Among the residues cofilin-1-like isoform X1 presents at this site, a tryptophan stands out: a broad aromatic surface on a strand, with lysines, an arginine and several tyrosines nearby. Cofilins are best known for binding actin. The binder was a 73-residue minibinder. Every structure and every gain or loss described here was computed; none was checked by measurement.

Target sequence: MASGVVVSDGVIKMFNDMKVPKSSTPEEVKKRKKAVLFCLSEDKKDIILEEGKEILVGDVGRTVDDLYATFVKMLPDKDCRYALYDAIYETKESKKEDLVFIFWAPESALLKSKMIYARSKDAIKKKRTWIMHEF

Starting binder: MSEFERAFDRAWRYYLRELRRNPGERIAEFAFEVTTPSGQRVVRFVLVFRSGGPFSRDEFRALFDHLMRPFAQ

The tryptophan is the target's Trp104. In the starting model, the binder's Thr36, Val42 and Phe71 packed against it. The binder's second strand (residues 40 to 49) paired by backbone hydrogen bonds with the target strand running from Leu99 to Glu107. Its second helix (residues 58 to 71) lay over the target's Tyr68, Tyr85 and Tyr89. Around these sat charged target residues: Lys121, Lys125 and Arg128 on one side, Lys96 and Asp98 on another, and Asp66, Asp77 and Glu107 elsewhere.

## L67F

This variant made one swap on the binder's second helix, L67F, and it was predicted to impair binding. The best design so far stayed as it was. Leu67 had packed on the target's Tyr68 and Tyr85, with a backbone hydrogen bond to Tyr68. Phe67 kept all that and also reached Ala87, Val100 and Ile102. Elsewhere, however, Thr36 lost Trp104, Val42 lost Ala105 and Phe49 lost Arg128. The larger ring may have gained local contact at the expense of the strand side.

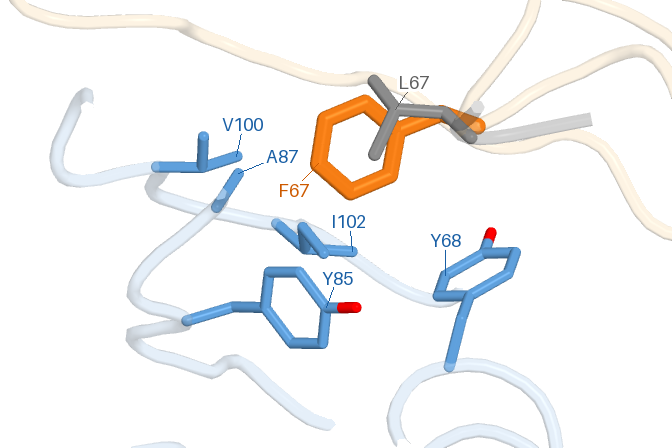
L67F beside the target's Tyr68, Tyr85, Ala87, Val100 and Ile102, with the old side chain gray, the new one orange and the target blue. The close-ups each come from a single predicted structure, whose polar contacts are dashed; the text counts only contacts that most of the models share.

## R26W, E29D and R41T

The swaps R26W, E29D and R41T came together and were predicted to be tolerated, with no real change, so they were not carried forward. Binder residue 26, in a loop, had little contact before and none that lasted after. On the first strand, Asp29 kept an acid's salt bridge but moved it from the target's Lys125 to Lys121. On the second, Thr41 gave up Arg41's backbone pairing with Glu107. The retained charge at 29 may have helped offset that loss.

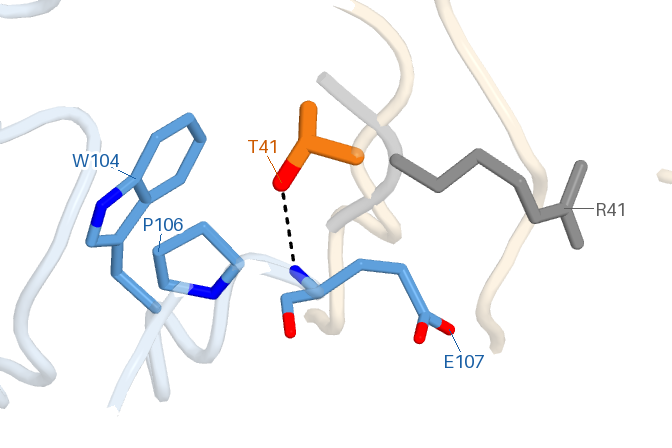
R41T near the target's Trp104, Pro106 and Glu107.

## F45W, L47N, D58E and L67Y

F45W and L47N on the second strand, with D58E and L67Y on the second helix, were together predicted to be severely damaging. The previous best was kept. Phe45 and Leu47 had paired with the target's Phe103 and Phe101 and packed on them, while Leu67 had covered Tyr68 and Tyr85. The model of this variant did not place the binder reliably, so there were no new contacts to compare and no swap could be singled out.

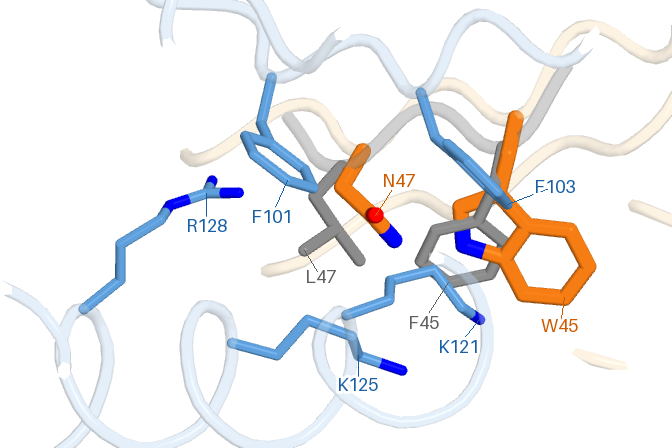
L47N and F45W near the target's Phe101, Phe103, Lys121, Lys125 and Arg128.

## Q40M, A62D and F71M

With Q40M on the second strand and A62D and F71M on the second helix, the variant was inferior by the score and was set aside. Gln40 had hydrogen-bonded to the target's Ser108 and to the backbone of Glu107 and Ser108; Met40 only packed, on Asp77 and Pro106. Asp62 still touched Tyr89 and Thr91. Met71 held Val72 but lost Trp104. Met40's nonpolar side chain could not replace the lost hydrogen bonds, a likely contributor, though the swaps were not separated.

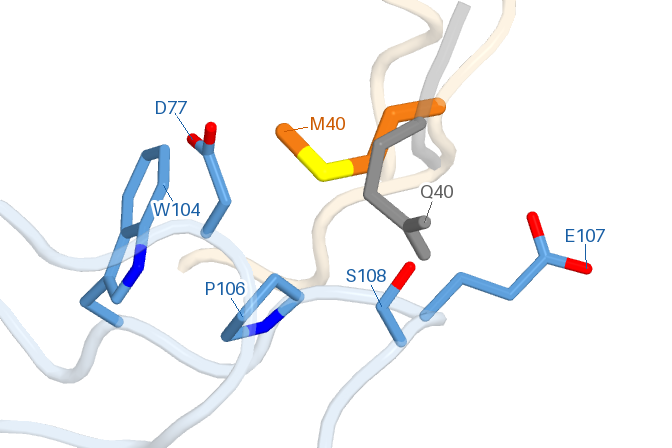
Q40M near the target's Asp77, Trp104, Pro106, Glu107 and Ser108.

## I27L, T36S, Q40K and R50N

I27L, T36S, Q40K and R50N were predicted to be harmless as a group, neither helping nor hurting, and the best design so far did not change. That was surprising from the contacts. Leu27 had only slight contact with the target's Arg128, Ser36 lost Trp104, Lys40 lost Gln40's hydrogen bonds, and Asn50 lost the salt bridge to Asp98. The binder's Glu29 did add a salt bridge to Lys121, but the contacts do not fully explain the even result.

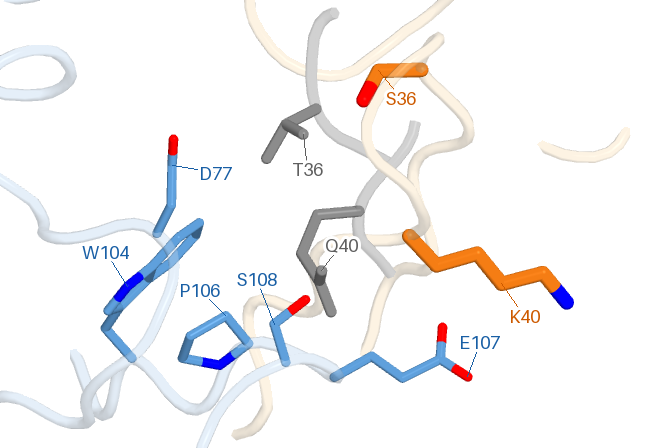
Q40K and T36S near the target's Asp77, Trp104, Pro106, Glu107 and Ser108.

## F45Y

A single swap in the middle of the second strand, F45Y, was predicted to improve binding, and it was carried forward. Tyr45 kept everything Phe45 had done: backbone pairing with the target's Phe103, and packing on Phe103 and Lys121. Elsewhere, Val34 came to rest on Trp104 and Gln40 on Asp77. Tyrosine keeps the aromatic ring and adds a polar hydroxyl, which probably made the swap easy to accommodate; the direct contacts do not show why it did better.

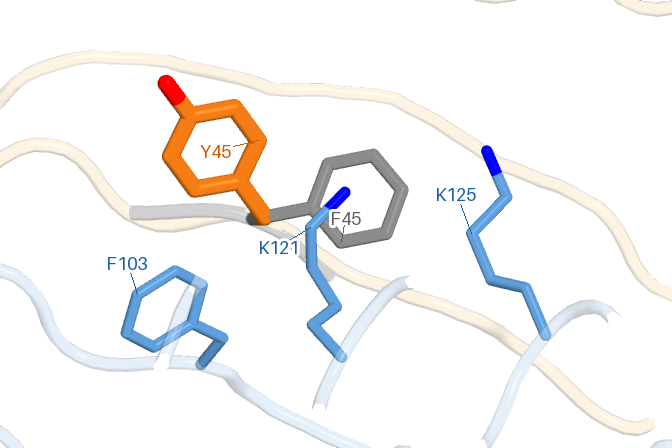
F45Y near the target's Phe103, Lys121 and Lys125.

## R26N, I27M, V42I and R50Y

Now built on Tyr45, the combination of R26N, I27M, V42I and R50Y was predicted to diminish binding greatly, and it was dropped. Val42 had packed on the target's Trp104, Ala105 and Pro106; Ile42 held none of them steadily. Tyr50, having no charge, lost Arg50's salt bridge to Asp98. Met27 kept Arg128 but not Met132, and residue 26 mattered little to the contacts. Val34 and Thr36 also came away from Trp104. The broad loss around that tryptophan probably weighed heavily, whichever swap caused it.

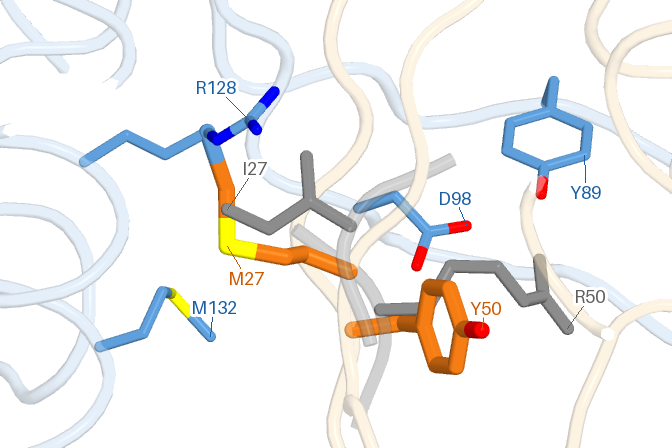
R50Y and I27M near the target's Tyr89, Asp98, Arg128 and Met132.

## F49Y, E59N and L67N

F49Y, at the end of the second strand, joined E59N and L67N on the second helix, and the set was predicted to be highly damaging. The best design so far stood. Tyr49 kept its backbone pairing with the target's Leu99 but no longer packed on Phe101. Asn59, being neutral, lost the salt bridge to Lys96. Asn67 lost both Tyr68 and Tyr85. A small polar side chain in place of leucine was probably a poor match for those aromatic rings, though its share of the loss is unknown.

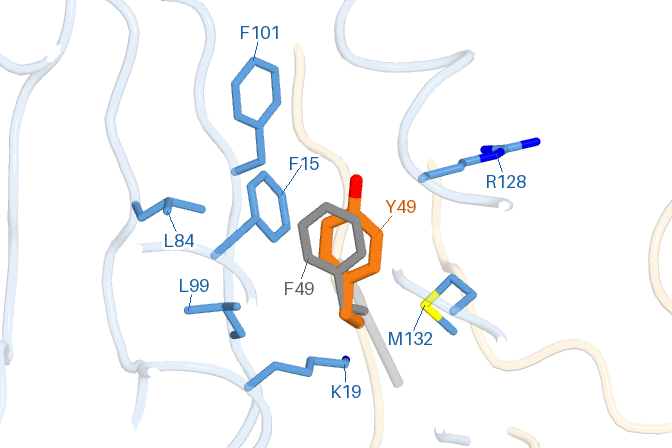
F49Y near the target's Phe15, Lys19, Leu84, Leu99, Phe101, Arg128 and Met132.

## E33S, V42A and R69K

The trio E33S, V42A and R69K was predicted to be harmful, and none of it was kept. Residue 33 had no steady contact with the target before or after. Ala42 still met Trp104 and Pro106 but not Ala105. At the far end of the second helix, Lys69 kept the positive charge yet lost Arg69's salt bridge to the target's Asp66, and Arg41 lost its own to Glu107. The smaller side chain at 42 may have left the strand less well covered.

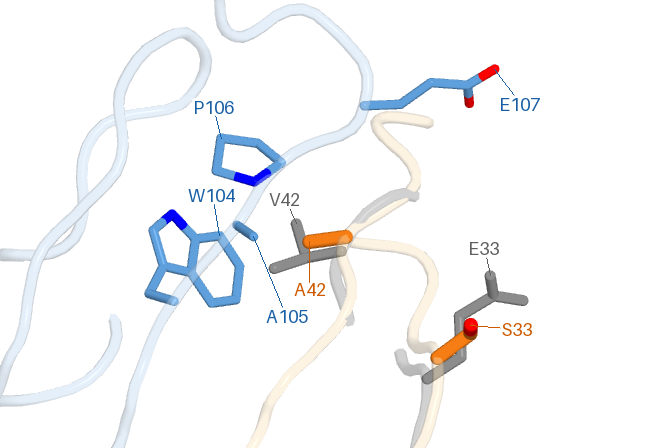
V42A and E33S near the target's Trp104, Ala105, Pro106 and Glu107.

## E29M, R41Y and F55Y

E29M, R41Y and F55Y together proved far inferior by the score, so the design went back to its previous state. Met29 could not form Glu29's salt bridge with the target's Lys125. Tyr41 packed on Pro106 and Glu107 but lost both the backbone pairing and the salt bridge with Glu107. In a loop, Tyr55 gained a hydrogen bond to Asp98. Two lost charge pairs probably outweighed that one gain, and contacts with Trp104 were lost as well.

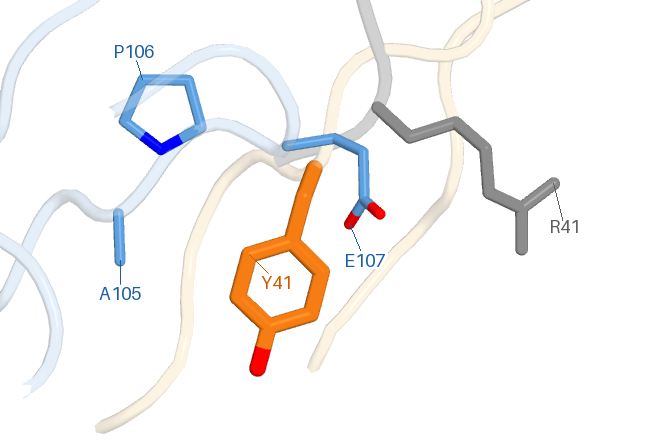
R41Y near the target's Ala105, Pro106 and Glu107.

## V42R, L47F and H66W

For V42R and L47F on the second strand with H66W on the second helix, the prediction was a large loss of binding, and the best design so far was retained. Trp66 spread over the target's Tyr68, Tyr85, Ala87 and Tyr89 but gave up His66's hydrogen bond to Tyr85. Arg42 lost its packing on Trp104, and Phe47 lost its backbone pairing with Phe101. Bulkier side chains may have disturbed the strand pairing, so the extra helix contact did not pay.

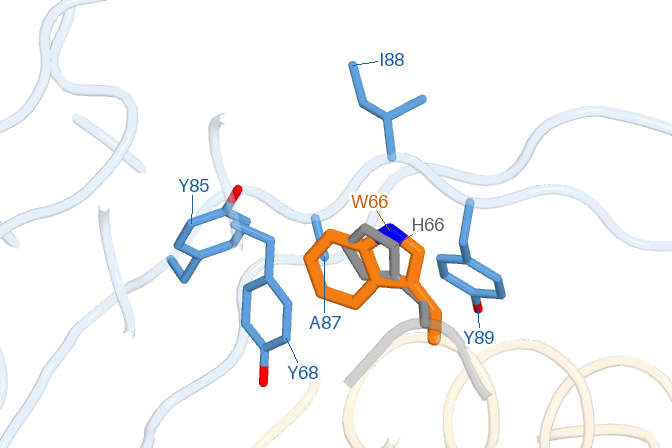
H66W near the target's Tyr68, Tyr85, Ala87, Ile88 and Tyr89.

## Q40E, R44I and L47E

Three second-strand swaps, Q40E, R44I and L47E, were predicted to be advantageous together, and all three were carried forward. Glu40 kept its hydrogen bonds to the target's Ser108, side chain and backbone. Ile44 lost Arg44's hydrogen bond to Tyr68 but still packed on Trp104. Glu47 kept its pairing with Phe101 and formed salt bridges with Lys121 and Arg128. That new negative charge beside two positive ones is a plausible source of the gain, though no variant isolated it.

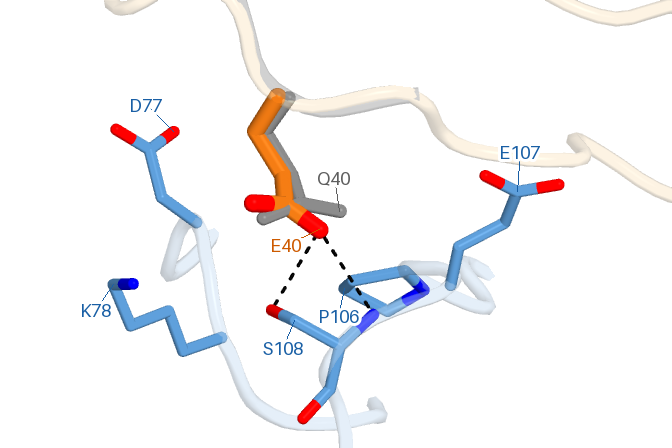
Q40E near the target's Asp77, Lys78, Pro106, Glu107 and Ser108.

## F4Y, T35V, V43R and F49E

F4Y, T35V, V43R and F49E were predicted to boost binding, and the whole set joined the best design so far. Residues 4 and 35 had no steady contact with the target either way. Arg43 kept the backbone pairing with Ala105. Glu49 gave up Phe49's packing on Phe15, Leu99, Phe101 and Arg128, along with its backbone pairing, but gained a salt bridge to Lys19 and packing on Met132. The new charge pair may have compensated; the separate contributions are unknown.

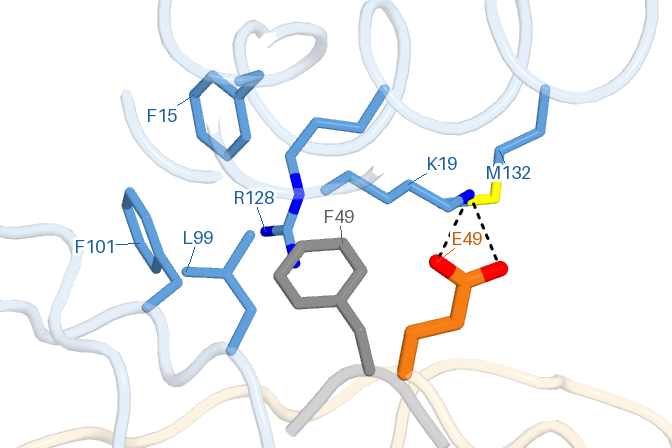
F49E near the target's Phe15, Lys19, Leu99, Phe101, Arg128 and Met132.

## R26L, E29D, V48P and E49W

R26L, E29D, V48P and E49W made a variant on a par with the best design so far by the score, and it did not replace it. Asp29 kept salt bridges to the target's Lys121 and Lys125. Pro48 held Val100 but lost Asp98. Trp49 recovered broad packing, including Phe15, Leu99 and Phe101, in exchange for Glu49's salt bridge to Lys19. Aromatic packing and charge pairing may be rough equivalents here.

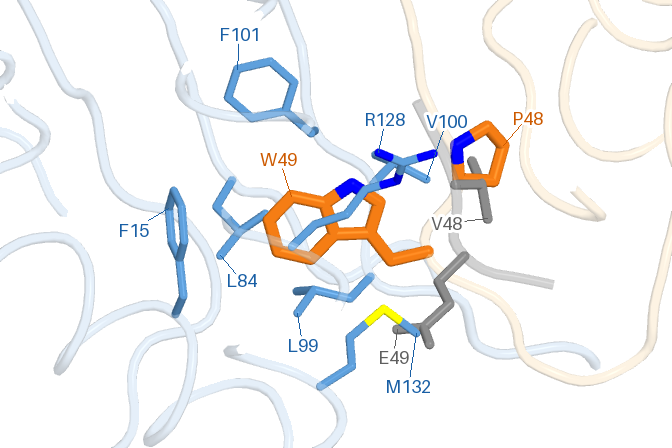
E49W and V48P near the target's Phe15, Leu84, Leu99, Val100, Phe101, Arg128 and Met132.

## R43K, Y45F and F55W

Swapping R43K, Y45F and F55W at once was predicted to be harmless, without a gain, so Arg43, Tyr45 and Phe55 remained. Lys43 kept both the positive charge and the pairing with the target's Ala105. Phe45 kept its pairing and packing with Phe103. Trp55 lost a weak contact with Tyr89. The swaps were conservative in character, which probably explains the small effect.

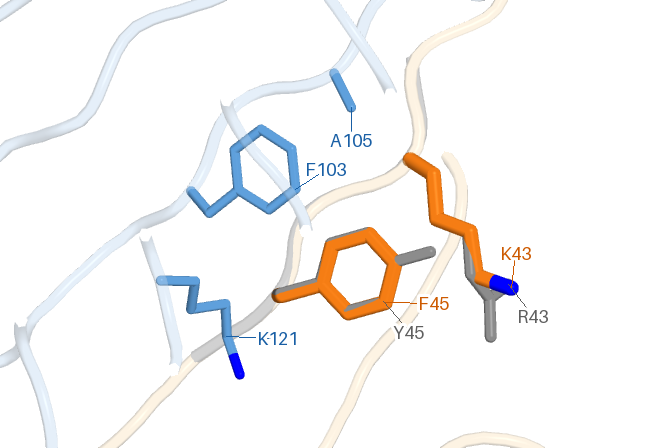
Y45F and R43K near the target's Phe103, Ala105 and Lys121.

## F55M

Tried alone, the loop swap F55M was predicted to be tolerated, with no clear change, and Phe55 stayed. Phe55 had only grazed the target's Tyr89, and Met55 made no lasting contact. With so little to lose, a neutral result was unsurprising.

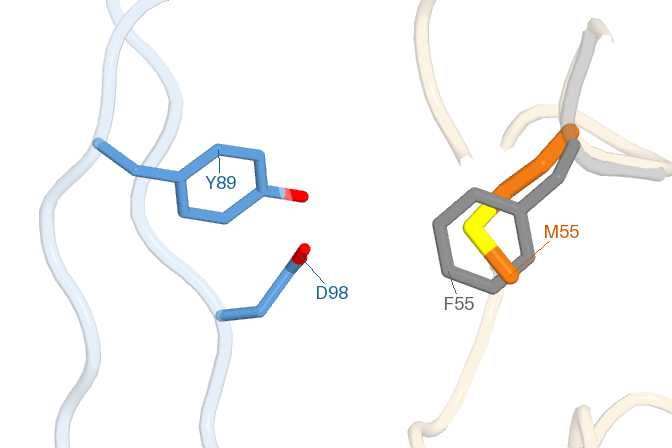
F55M near the target's Tyr89 and Asp98.

## Y15H, E33T and F55M

Y15H on the first helix, E33T on the first strand and F55M again in the loop left predicted binding about level, and they were not adopted. Residues 15 and 33 had no steady contact with the target in either model. Met55 lay only loosely near Tyr89 and Asp98. Glu40 lost Pro106 and its hydrogen bond to the backbone of Glu107, a change the score hardly registered.

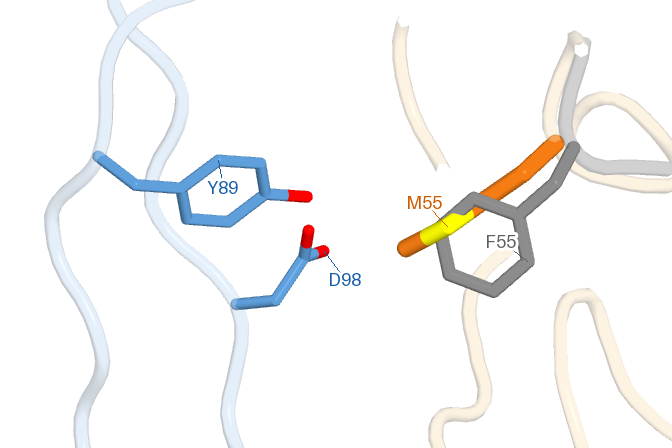
F55M, in this combination, near the target's Tyr89 and Asp98.

## F71P

The last residue but two of the binder, on its second helix, was changed by F71P, which was predicted to be damaging and was rejected. Phe71 had packed on both the target's Val72 and Trp104. Pro71 kept only Val72, and neighboring Pro70 lost Tyr68. The loss of an aromatic ring against Trp104 probably accounts for much of this.

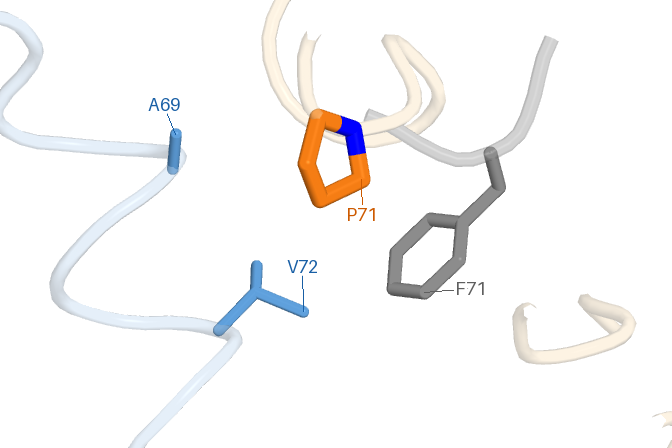
F71P near the target's Ala69 and Val72, with the old binder laid onto the new pose.

## The best design and what this target wants

The overall best was the design carrying F4Y, T35V, Q40E, V43R, R44I, F45Y, L47E and F49E, predicted to be far superior to the start.

Final binder: MSEYERAFDRAWRYYLRELRRNPGERIAEFAFEVVTPSGERVRIYVEVERSGGPFSRDEFRALFDHLMRPFAQ

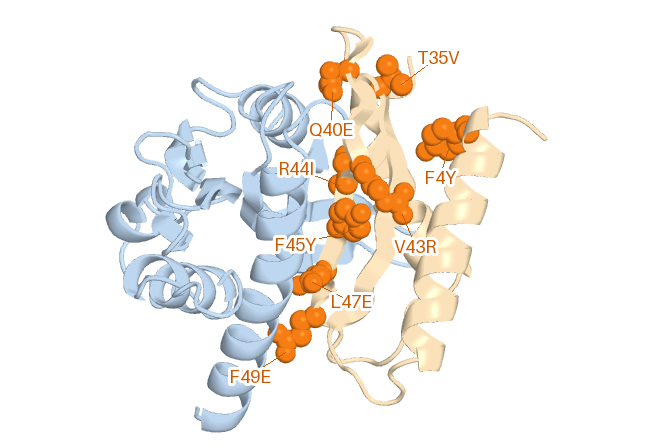
The whole final complex, with the target pale blue, the binder pale orange and the side chains that differ from the start as orange spheres.

The predictions favor a binder strand paired with the target's Leu99 to Glu107 strand, with a helix over Tyr68, Tyr85 and Tyr89. Trp104 wants nonpolar cover: valine at 42 and phenylalanine at 71. Every set that altered 42 lost ground, and proline at 71 did so alone. At 67, leucine was favored; phenylalanine alone was worse, and the sets with tyrosine or asparagine fared much worse.

The target's Lys121, Lys125 and Arg128 favor acids. Glutamate or aspartate served at 29, while glutamate at 47 came in with a winning set; asparagine and phenylalanine at 47 appeared only in sets that lost badly. At 40, glutamate looked best, though lysine was tolerated in company. Position 49 accepted glutamate or tryptophan, but tyrosine came with a large loss. Tyrosine at 45 helped alone, yet a set returning it to phenylalanine scored about the same, so that preference is modest. Position 55 tolerated methionine.

What to avoid, on these predictions, is trading leucine 67 for a larger or polar side chain, uncovering Trp104, or giving up the salt bridges to Lys96 and Asp66, although those last two losses were seen only alongside other swaps.